# Substitutions in a minibinder against a calponin-homology domain

The target was a calponin-homology (CH) domain-containing protein from Euteleostomi, the bony vertebrates. The site was a largely helical surface, with exposed aromatic and aliphatic side chains bordered by polar ones.

Target sequence: MTQEEEWDRDLLLDPAWEKQQRKTFTAWCNSHLRKAGTQIENIEEDFRNGLKLMLLLEVISGERLPKPDRGKMRFHKIANVNKALDYIASKGVKLVSIGAEEIVDGNVKMTLGMIWTIILRFAIQDISVEGNSNATMLNS

Starting binder, 89 residues: DEEEEEEEEEIRLLIELIRRLIARLRREGAVMDEPFEDLIDTVILNADRTIARREGTLFVPEDIEVSKLDRDEIIRELERRLRRLERVQ

Structure prediction before any mutation:
């Protein structure tokens, strides 16, 4: 069956799946990016230069990434996306088949797959940080 | 092969995330703010996609509005998907 092939292409290219995934992932990204005073509007377009992607990772992790390159050339954008991907890898997360060039080119499938990986890894960490909120409750 | 092993790892992470969400929802004082609701929406959507692919069925996304469900309803929805994910793991 096409759905059990080694690729999830049919499910990712299904218009209803893609529409819903874009909507929910965009909302999740913006729930964090708003803390830094920004947002995205088109998920596969607004992560292409790597800047908001690096910012998203900084917001959700509470850590700083290397300074982004502000150049406008394709290789500057690739360098910035690679800084984000390298950070994700430094947390022990393997990004299968996702390269910086695919993100810079605005590939929807690769961009959504990357965001899903970020959600999986960092949402678990976020719930652990929620446990620290108990100390705040006790301060009153 | 290697893609399948990586998919199995993704499923293990998804299962762990669902378990943590359920545990948080069961704790008193759990906050249901917009980022948390958005997270649950994304988790349910991707769980349903993964289950459909592993079972060989057609994925038809339904728009579950987590904001309209109470805590117990959300827990039941997550537990249902957890059991199915464990079966296809």
């Amino acid at each position: 069956m096409t759905q059990e092939e080694e690729w999830d292409r049919d499910l990712l290219l299904d218009p209803a799946w893609e529409k819903q995934q874009r909507k929910t992932f965009t909302a999740w990204c913006n729930s964090h990016l708003r803390k830094a005073g920004t947002q995205i509007e088109n998920i596969e377009e607004d992560f292409r230069n790597g800047l908001k992607l690096m910012l998203l990772l900084e917001v959700i992790s509470g850590e700083r990434l290397p300074k982004p390159d502000r150049g406008k050339m394709r290789f500057h954008k690739i360098a910035n996306v690679n800084k984000a991907l390298d950070y994700i890898a430094s947390k022990g997360v393997k990004l299968v088949s996702i390269g910086a060039e695919e993100i810079v080119d605005g590939n929807v499938k690769m961009t959504l797959g990357m965001i899903w990986t970020i959600i999986l890894r960092f949402a678990i960490q976020d719930i652990s940080v929620e446990g620290n909120s108990n100390a705040t409750m006790l301060n009153s | 092969d290697e893609e399948e092993e990586e998919e199995e790892e993704e499923i293990r992470l998804l299962i762990e995330l669902i378990r943590r969400l359920i545990a948080r929802l069961r704790r008193e004082g759990a906050v249901m703010d917009e980022p948390f609701e958005d997270l649950i929406d994304t988790v349910i959507l991707n769980a349903d996609r993964t289950i459909a692919r592993r079972e060989g069925t057609l994925f038809v996304p339904e728009d579950i509005e987590v904001s309209k469900l109470d805590r117990d309803e959300i827990i039941r929805e997550l537990e249902r998907r957890l059991r199915r994910l464990e079966r296809v793991q």

The binder's first helix lay along the target's Trp116, Leu120, Ile124 and Ile127, while its second ran from the target's Arg34 past Thr24 and Phe25 to Trp17. All structures and effects described here came from prediction, not measurement, and may not reflect real binding. Each step made one substitution in the best binder so far, called the reference.

## Step 1: p.Asp63Asn

Basically, p.Asp63Asn left predicted binding where it was. The binder's loop residue Asp63 had no steady contact, whereas the neutral amide of Asn hydrogen-bonded to the target's Gln20. Such a bond may only replace one to water, and the substitution was not kept.

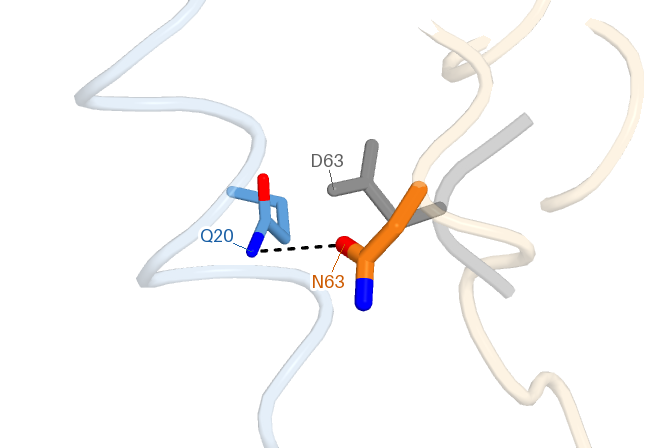
The p.Asp63Asn substitution beside the target's Gln20, with the old side chain gray, the new one orange and target residues blue. These views use one predicted model apiece and draw its polar contacts as dashes; the text counts only contacts that most of the models share.

## Step 2: p.Val43Ala

For p.Val43Ala, the prediction was weaker binding than the reference. Neither side chain at this second-helix position steadily touched the target, but the binder's Leu17 lost the target's Ala123. Valine may have supported the binder's own helix packing, and it stayed.

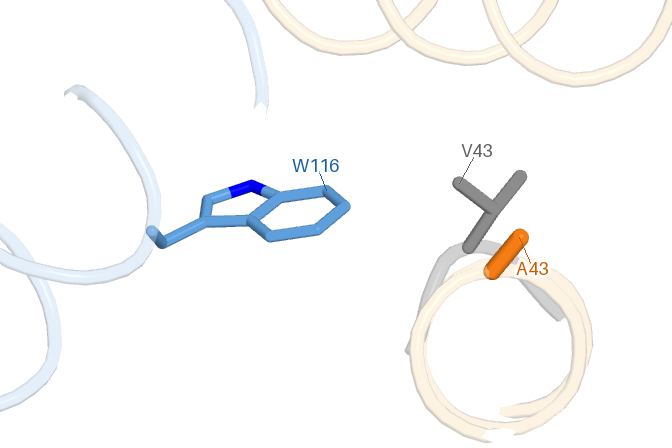
The p.Val43Ala substitution with the target's Trp116.

## Step 3: p.Leu14Phe

With p.Leu14Phe in place, modelled binding was weaker than for the reference. In the first helix, Leu14 had rested against the target's Trp116. The phenyl ring reached the target's Leu120 as well, but the pose shifted, suggesting that it was too bulky for the space. Leucine stayed, despite new contacts from the second helix.

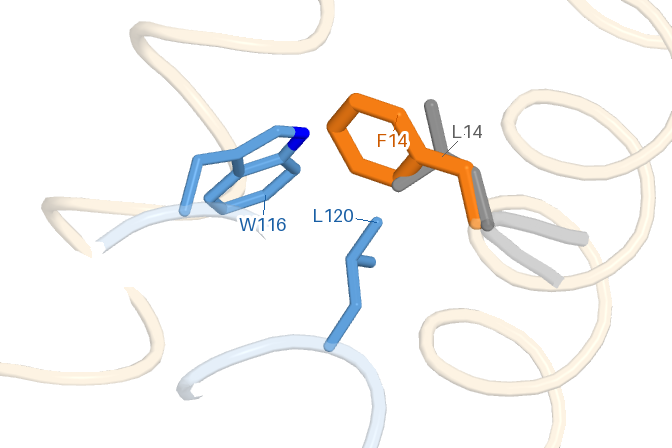
The p.Leu14Phe substitution with the target's Trp116 and Leu120.

## Step 4: p.Leu58Pro

In essence, p.Leu58Pro moved expected binding neither up nor down. This binder loop position had no steady target contact before or after, and apparently tolerated proline's restricted backbone. The reference stood.

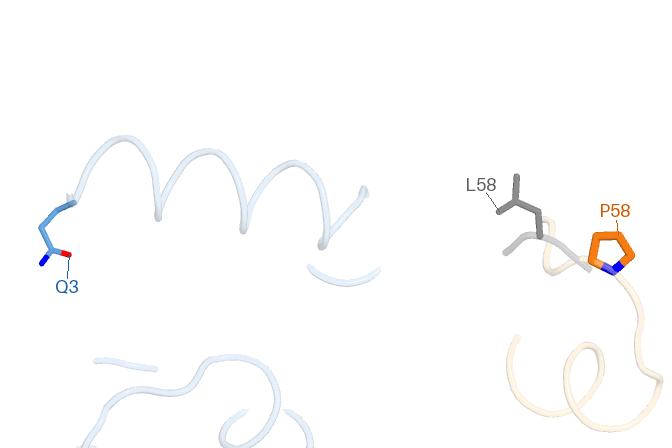
The p.Leu58Pro substitution with the target's Gln3.

## Step 5: p.Glu6Met

The prediction for p.Glu6Met was binding comparable to the reference. Early in the first helix, Glu6 had leaned on the target's loop residue Val96, while Met only grazed the target's Lys94. The hydrophobic side chain seemed to find nowhere to bury itself, and was not adopted.

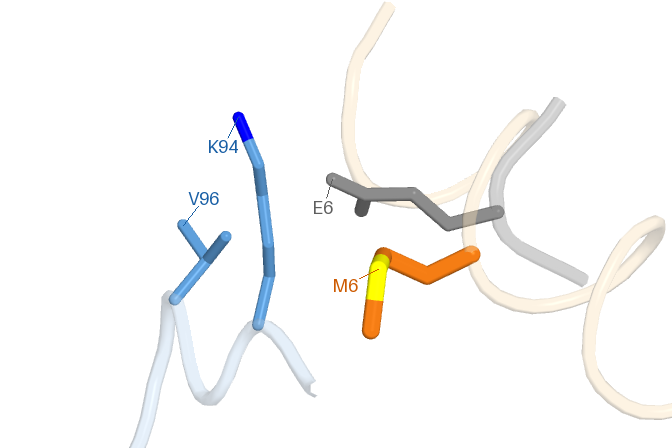
The p.Glu6Met substitution with the target's Lys94 and Val96.

## Step 6: p.Arg53Lys

With p.Arg53Lys, computed binding was about the same as for the reference. Arg53, in the second helix, had touched the target's Leu11; Lys preserved the charge but made no steady contact. That contact therefore looked dispensable, although Arg remained.

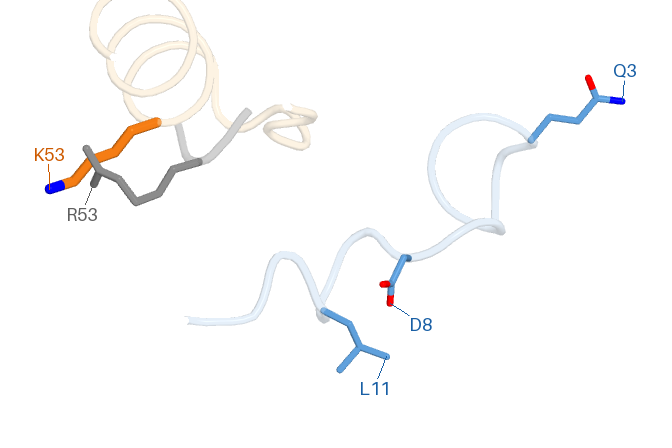
The p.Arg53Lys substitution with the target's Gln3, Asp8 and Leu11.

## Step 7: p.Arg49His

Basically, p.Arg49His pushed predicted binding upward. Arg49, in the second helix, had spanned the target's Leu11 and Trp17, and His retained only Trp17. Along the same helix, the binder's Thr42 gained a hydrogen bond to the backbone of the target's Thr24, and the binder's Asn46 gained one to the target's Gln21 and packed against its Phe25.

A compact ring may have suited the indole better than a long, charged chain, letting the helix settle. The Asn46 contacts were not a sufficient explanation, since both had also appeared in step 3. This design became the reference.

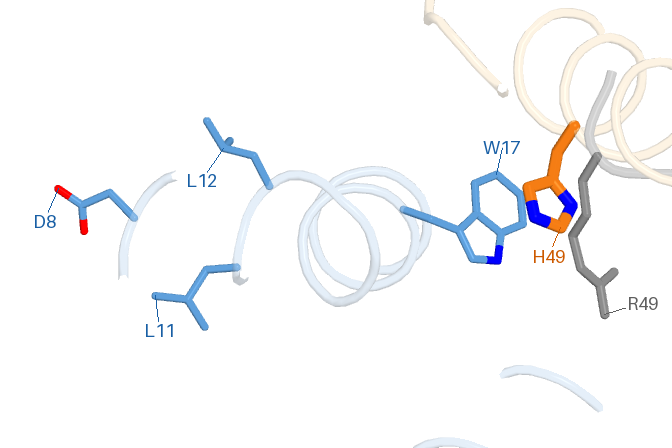
The p.Arg49His substitution with the target's Asp8, Leu11, Leu12 and Trp17.

## Step 8: p.Leu14Phe

For p.Leu14Phe on the His49 background, predicted binding was far weaker than the reference. Here Leu14 already reached both Trp116 and Leu120 of the target, so Phe added no partner, while the binder's Leu17 lost the target's Ala123. As in step 3, crowding by the rigid ring was a plausible cause, and Leu was retained.

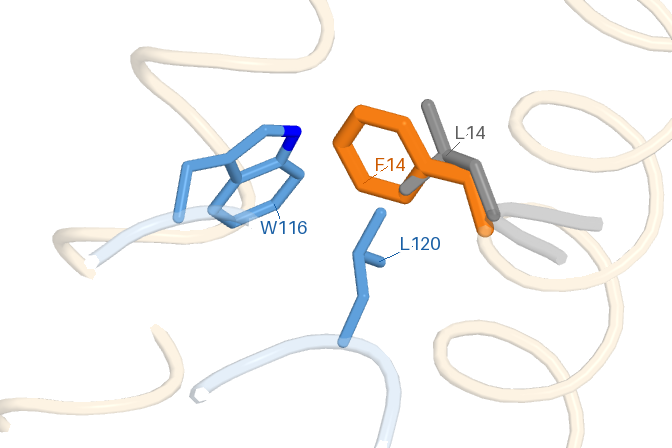
The p.Leu14Phe substitution in the His49 binder, with the target's Trp116 and Leu120.

## Step 9: p.Thr42Val

With p.Thr42Val in place, binding was expected to be stronger than for the reference. Thr42, midway along the second helix, had hydrogen-bonded to the backbone of the target's Thr24 and touched its Phe25. Val gave up that bond but packed against the target's Thr24, Phe25, Trp116 and Ile119.

Swapping hydroxyl for methyl preserves the branched shape, and probably spared the cost of burying a polar group in a hydrophobic pocket. The binder's Asn46 also lost its bond to the target's Gln21. Val42 joined His49 in the reference.

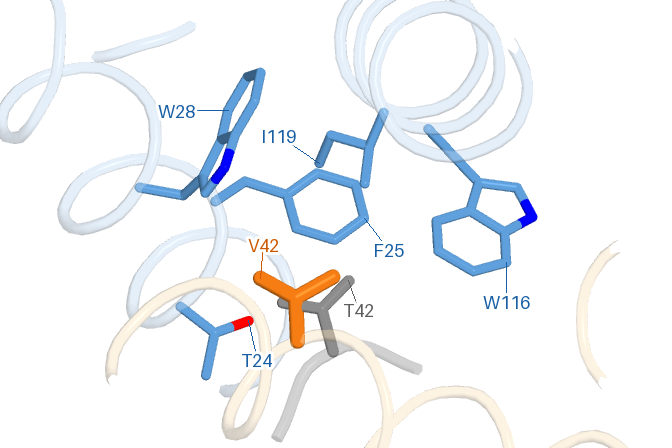
The p.Thr42Val substitution with the target's Thr24, Phe25, Trp28, Trp116 and Ile119.

## Step 10: p.Val31Ser

Essentially, p.Val31Ser made no difference to modelled binding. Neither residue, in the loop between the binder's first and second helices, engaged the target steadily, so polarity there probably mattered little. Valine stayed.

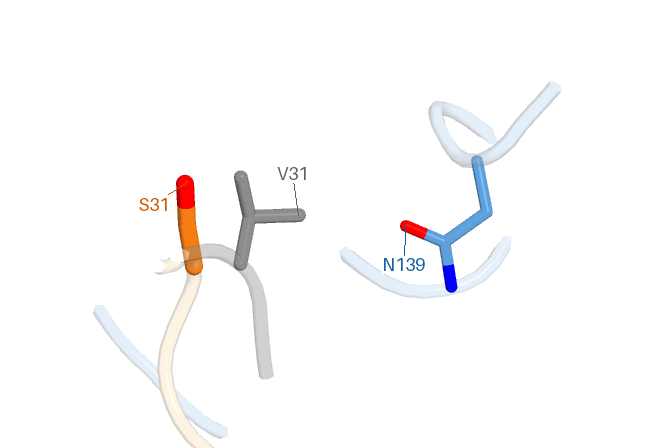
The p.Val31Ser substitution with the target's Asn139.

## Step 11: p.Arg20Tyr

The computed result for p.Arg20Tyr was binding level with the reference. Arg20, in the first helix, had hydrogen-bonded to the backbone of the target's Ile124 and lain against its Ile124 and Ile127. Tyr kept only the Ile124 packing. Either the ring compensated or the lost contacts were worth little; Arg was retained.

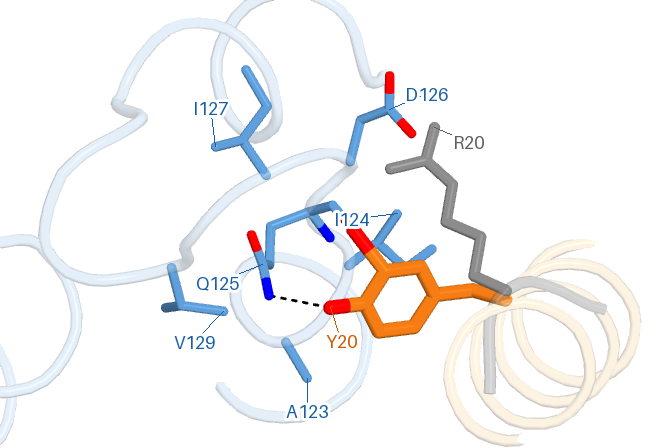
The p.Arg20Tyr substitution with the target's Ala123 to Ile127 and Val129.

## Step 12: p.Asn46Met

With p.Asn46Met in place, predicted binding was stronger than for the reference. One helical turn beyond the binder's Val42, Asn46 had sat against the target's Trp17, Phe25 and Trp116. Met had the same partners, and Val42 additionally reached the target's Trp28.

The gain most likely came from better-matched chemistry: an amide needs hydrogen-bond partners, whereas a flexible, polarizable thioether fits comfortably against aromatic rings. Met46 was carried forward with Val42 and His49.

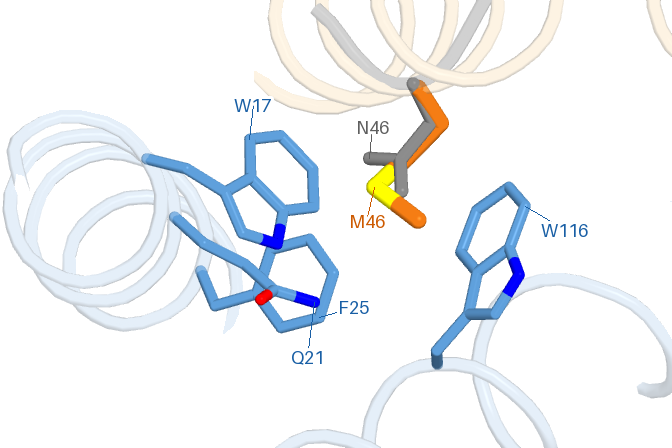
The p.Asn46Met substitution with the target's Trp17, Gln21, Phe25 and Trp116.

## Step 13: p.Glu6Gln

In short, p.Glu6Gln left expected binding unchanged. The binder's Glu6 now only brushed the target's Val96, and neutral Gln lay against it more fully. The binder's Glu10 meanwhile traded its hydrogen bond to the target's Trp116 for packing against its Leu120. Removing the charge offered no evident net benefit, so the reference stood.

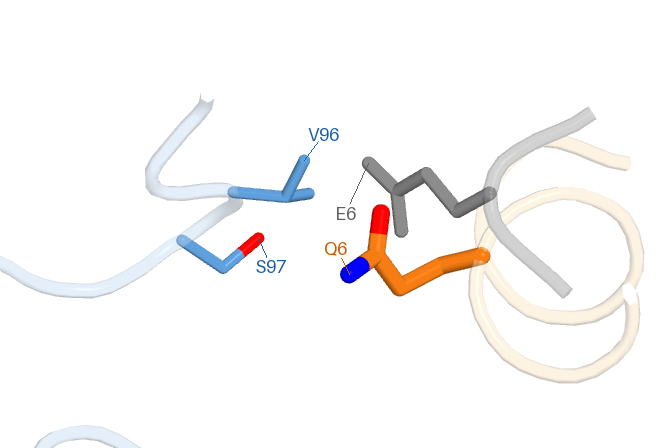
The p.Glu6Gln substitution with the target's Val96 and Ser97.

## Step 14: p.Leu39Ile

For p.Leu39Ile, modelled binding was weakened relative to the reference. Both isomers, in the second helix, contacted the target's Trp28 and Ala123. The binder's Glu10 lost its bond to the target's Trp116, but that had also happened without penalty in step 13. The contacts thus left the result unexplained, though branching nearer the backbone may have fitted less well. Leucine stayed.

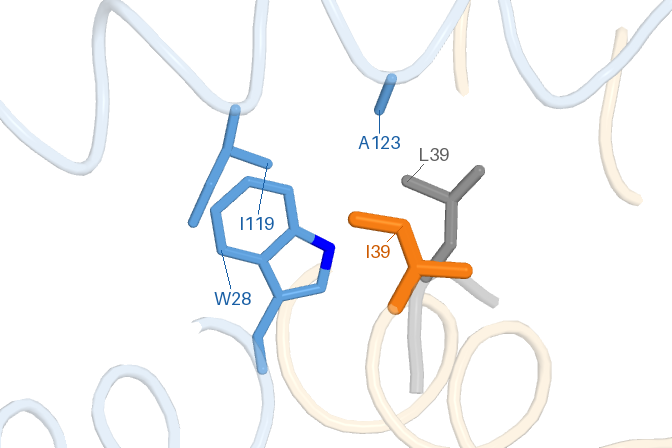
The p.Leu39Ile substitution with the target's Trp28, Ile119 and Ala123.

## Step 15: p.Val42Met

With p.Val42Met, computed binding was weaker than for the reference. Met kept Val42's contacts with the target's Thr24, Phe25, Trp28 and Ile119 but lost Trp116, and the pose shifted. The binder's Leu17 and Leu39 came away from the target's Ala123 and Trp28, respectively, and its Glu10 lost the Trp116 bond. Taken with step 9, this suggested a pocket suited to a side chain both nonpolar and small. Valine was retained.

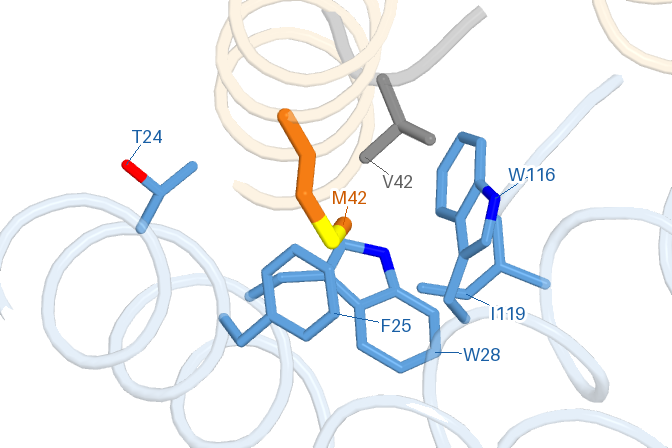
The p.Val42Met substitution with the target's Thr24, Phe25, Trp28, Trp116 and Ile119.

## Step 16: p.Glu6Leu

Basically, p.Glu6Leu did not move predicted binding. Leu packed against the target's Val96, which Glu had only skimmed, and the binder's Glu10 switched contacts as in step 13. Even a hydrophobic pairing seemed worth little at this edge of the site, and it was not kept.

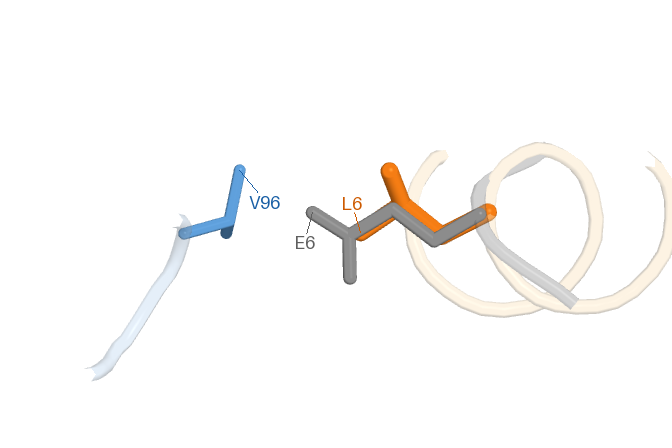
The p.Glu6Leu substitution with the target's Val96, the old binder laid onto the new pose.

## Step 17: p.Arg24Gln

The prediction for p.Arg24Gln was no real change in binding from the reference. Late in the first helix, Arg24 had rested on the target's Ile127, which the shorter Gln scarcely reached. Neither the charge nor that contact appeared essential, and the reference stood.

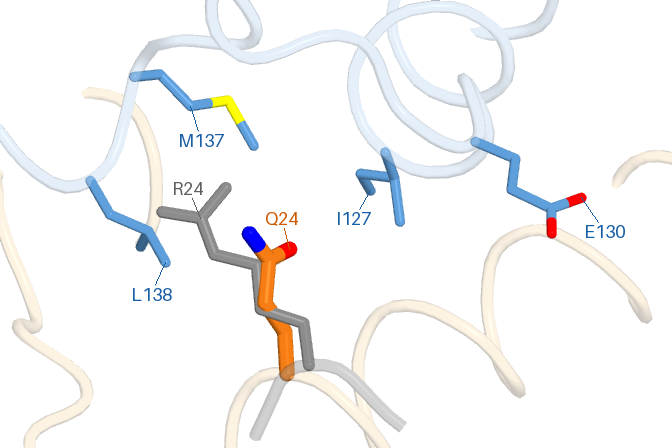
The p.Arg24Gln substitution with the target's Ile127, Glu130, Met137 and Leu138.

## Step 18: p.Asp41Glu

With p.Asp41Glu in place, expected binding was about the same as for the reference. Both acids at this second-helix position merely grazed the target's Thr24, so the extra methylene found no new partner. Asp stayed.

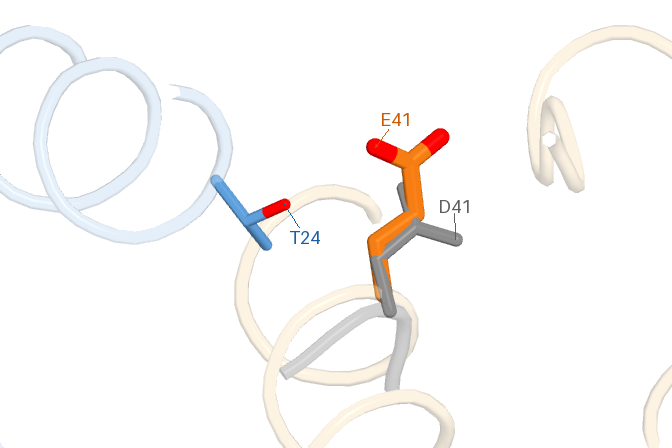
The p.Asp41Glu substitution with the target's Thr24.

## Step 19: p.Glu6Met

In essence, p.Glu6Met again left modelled binding where it was. This time Met lay against the target's Val96, firming up Glu's glancing contact. Like Gln and Leu, it brought no advantage, probably because the position was peripheral, and it was not adopted.

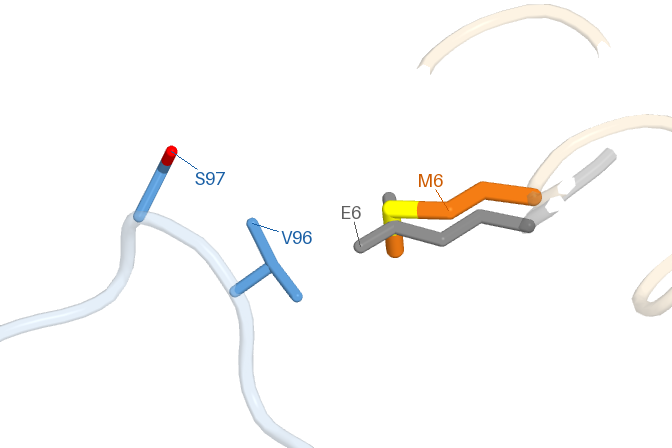
The p.Glu6Met substitution with the target's Val96 and Ser97.

## The final design

The best design was the reference from step 12, p.Thr42Val/p.Asn46Met/p.Arg49His. It was predicted to bind far better than the starting binder, with a confidently modelled interface.

Final sequence: DEEEEEEEEEIRLLIELIRRLIARLRREGAVMDEPFEDLIDVVILMADHTIARREGTLFVPEDIEVSKLDRDEIIRELERRLRRLERVQ

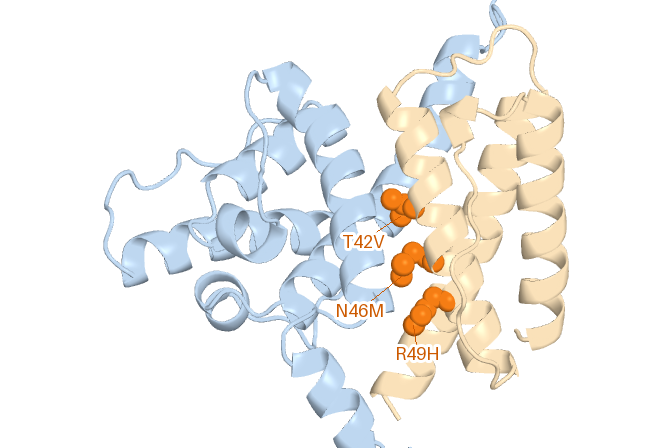
The final complex, with the target pale blue, the binder pale orange and the side chains that differ from the start shown as orange spheres.

## What the target wanted from a binder

The predictions favored well-fitted, largely nonpolar side chains along one face of the binder's second helix. That meant a small, branched Val42 in the pocket lined by the target's Phe25, Trp28, Trp116 and Ile119, a flexible Met46 against the target's Trp17, Phe25 and Trp116, and a compact His49 on the target's Trp17. They also favored keeping the binder's Leu14, Leu39 and Val43.

The binder's Leu13, Leu17 and Leu21 covered the target's surface from Leu120 to Ile127, its Leu45 and Phe59 flanked the target's Trp17, and its Glu34 formed a salt bridge with the target's Arg34. These positions were never varied, so their individual worth remained unknown.

The predictions argued against extra bulk at binder positions 14 and 42, Ile at 39, Ala at 43, and the original polar residues at 42 and 46. Changes at the rim and in the loops made little difference, even when they added a contact. Above all, they favored matching the size and polarity of each side chain to the target's aromatic patch.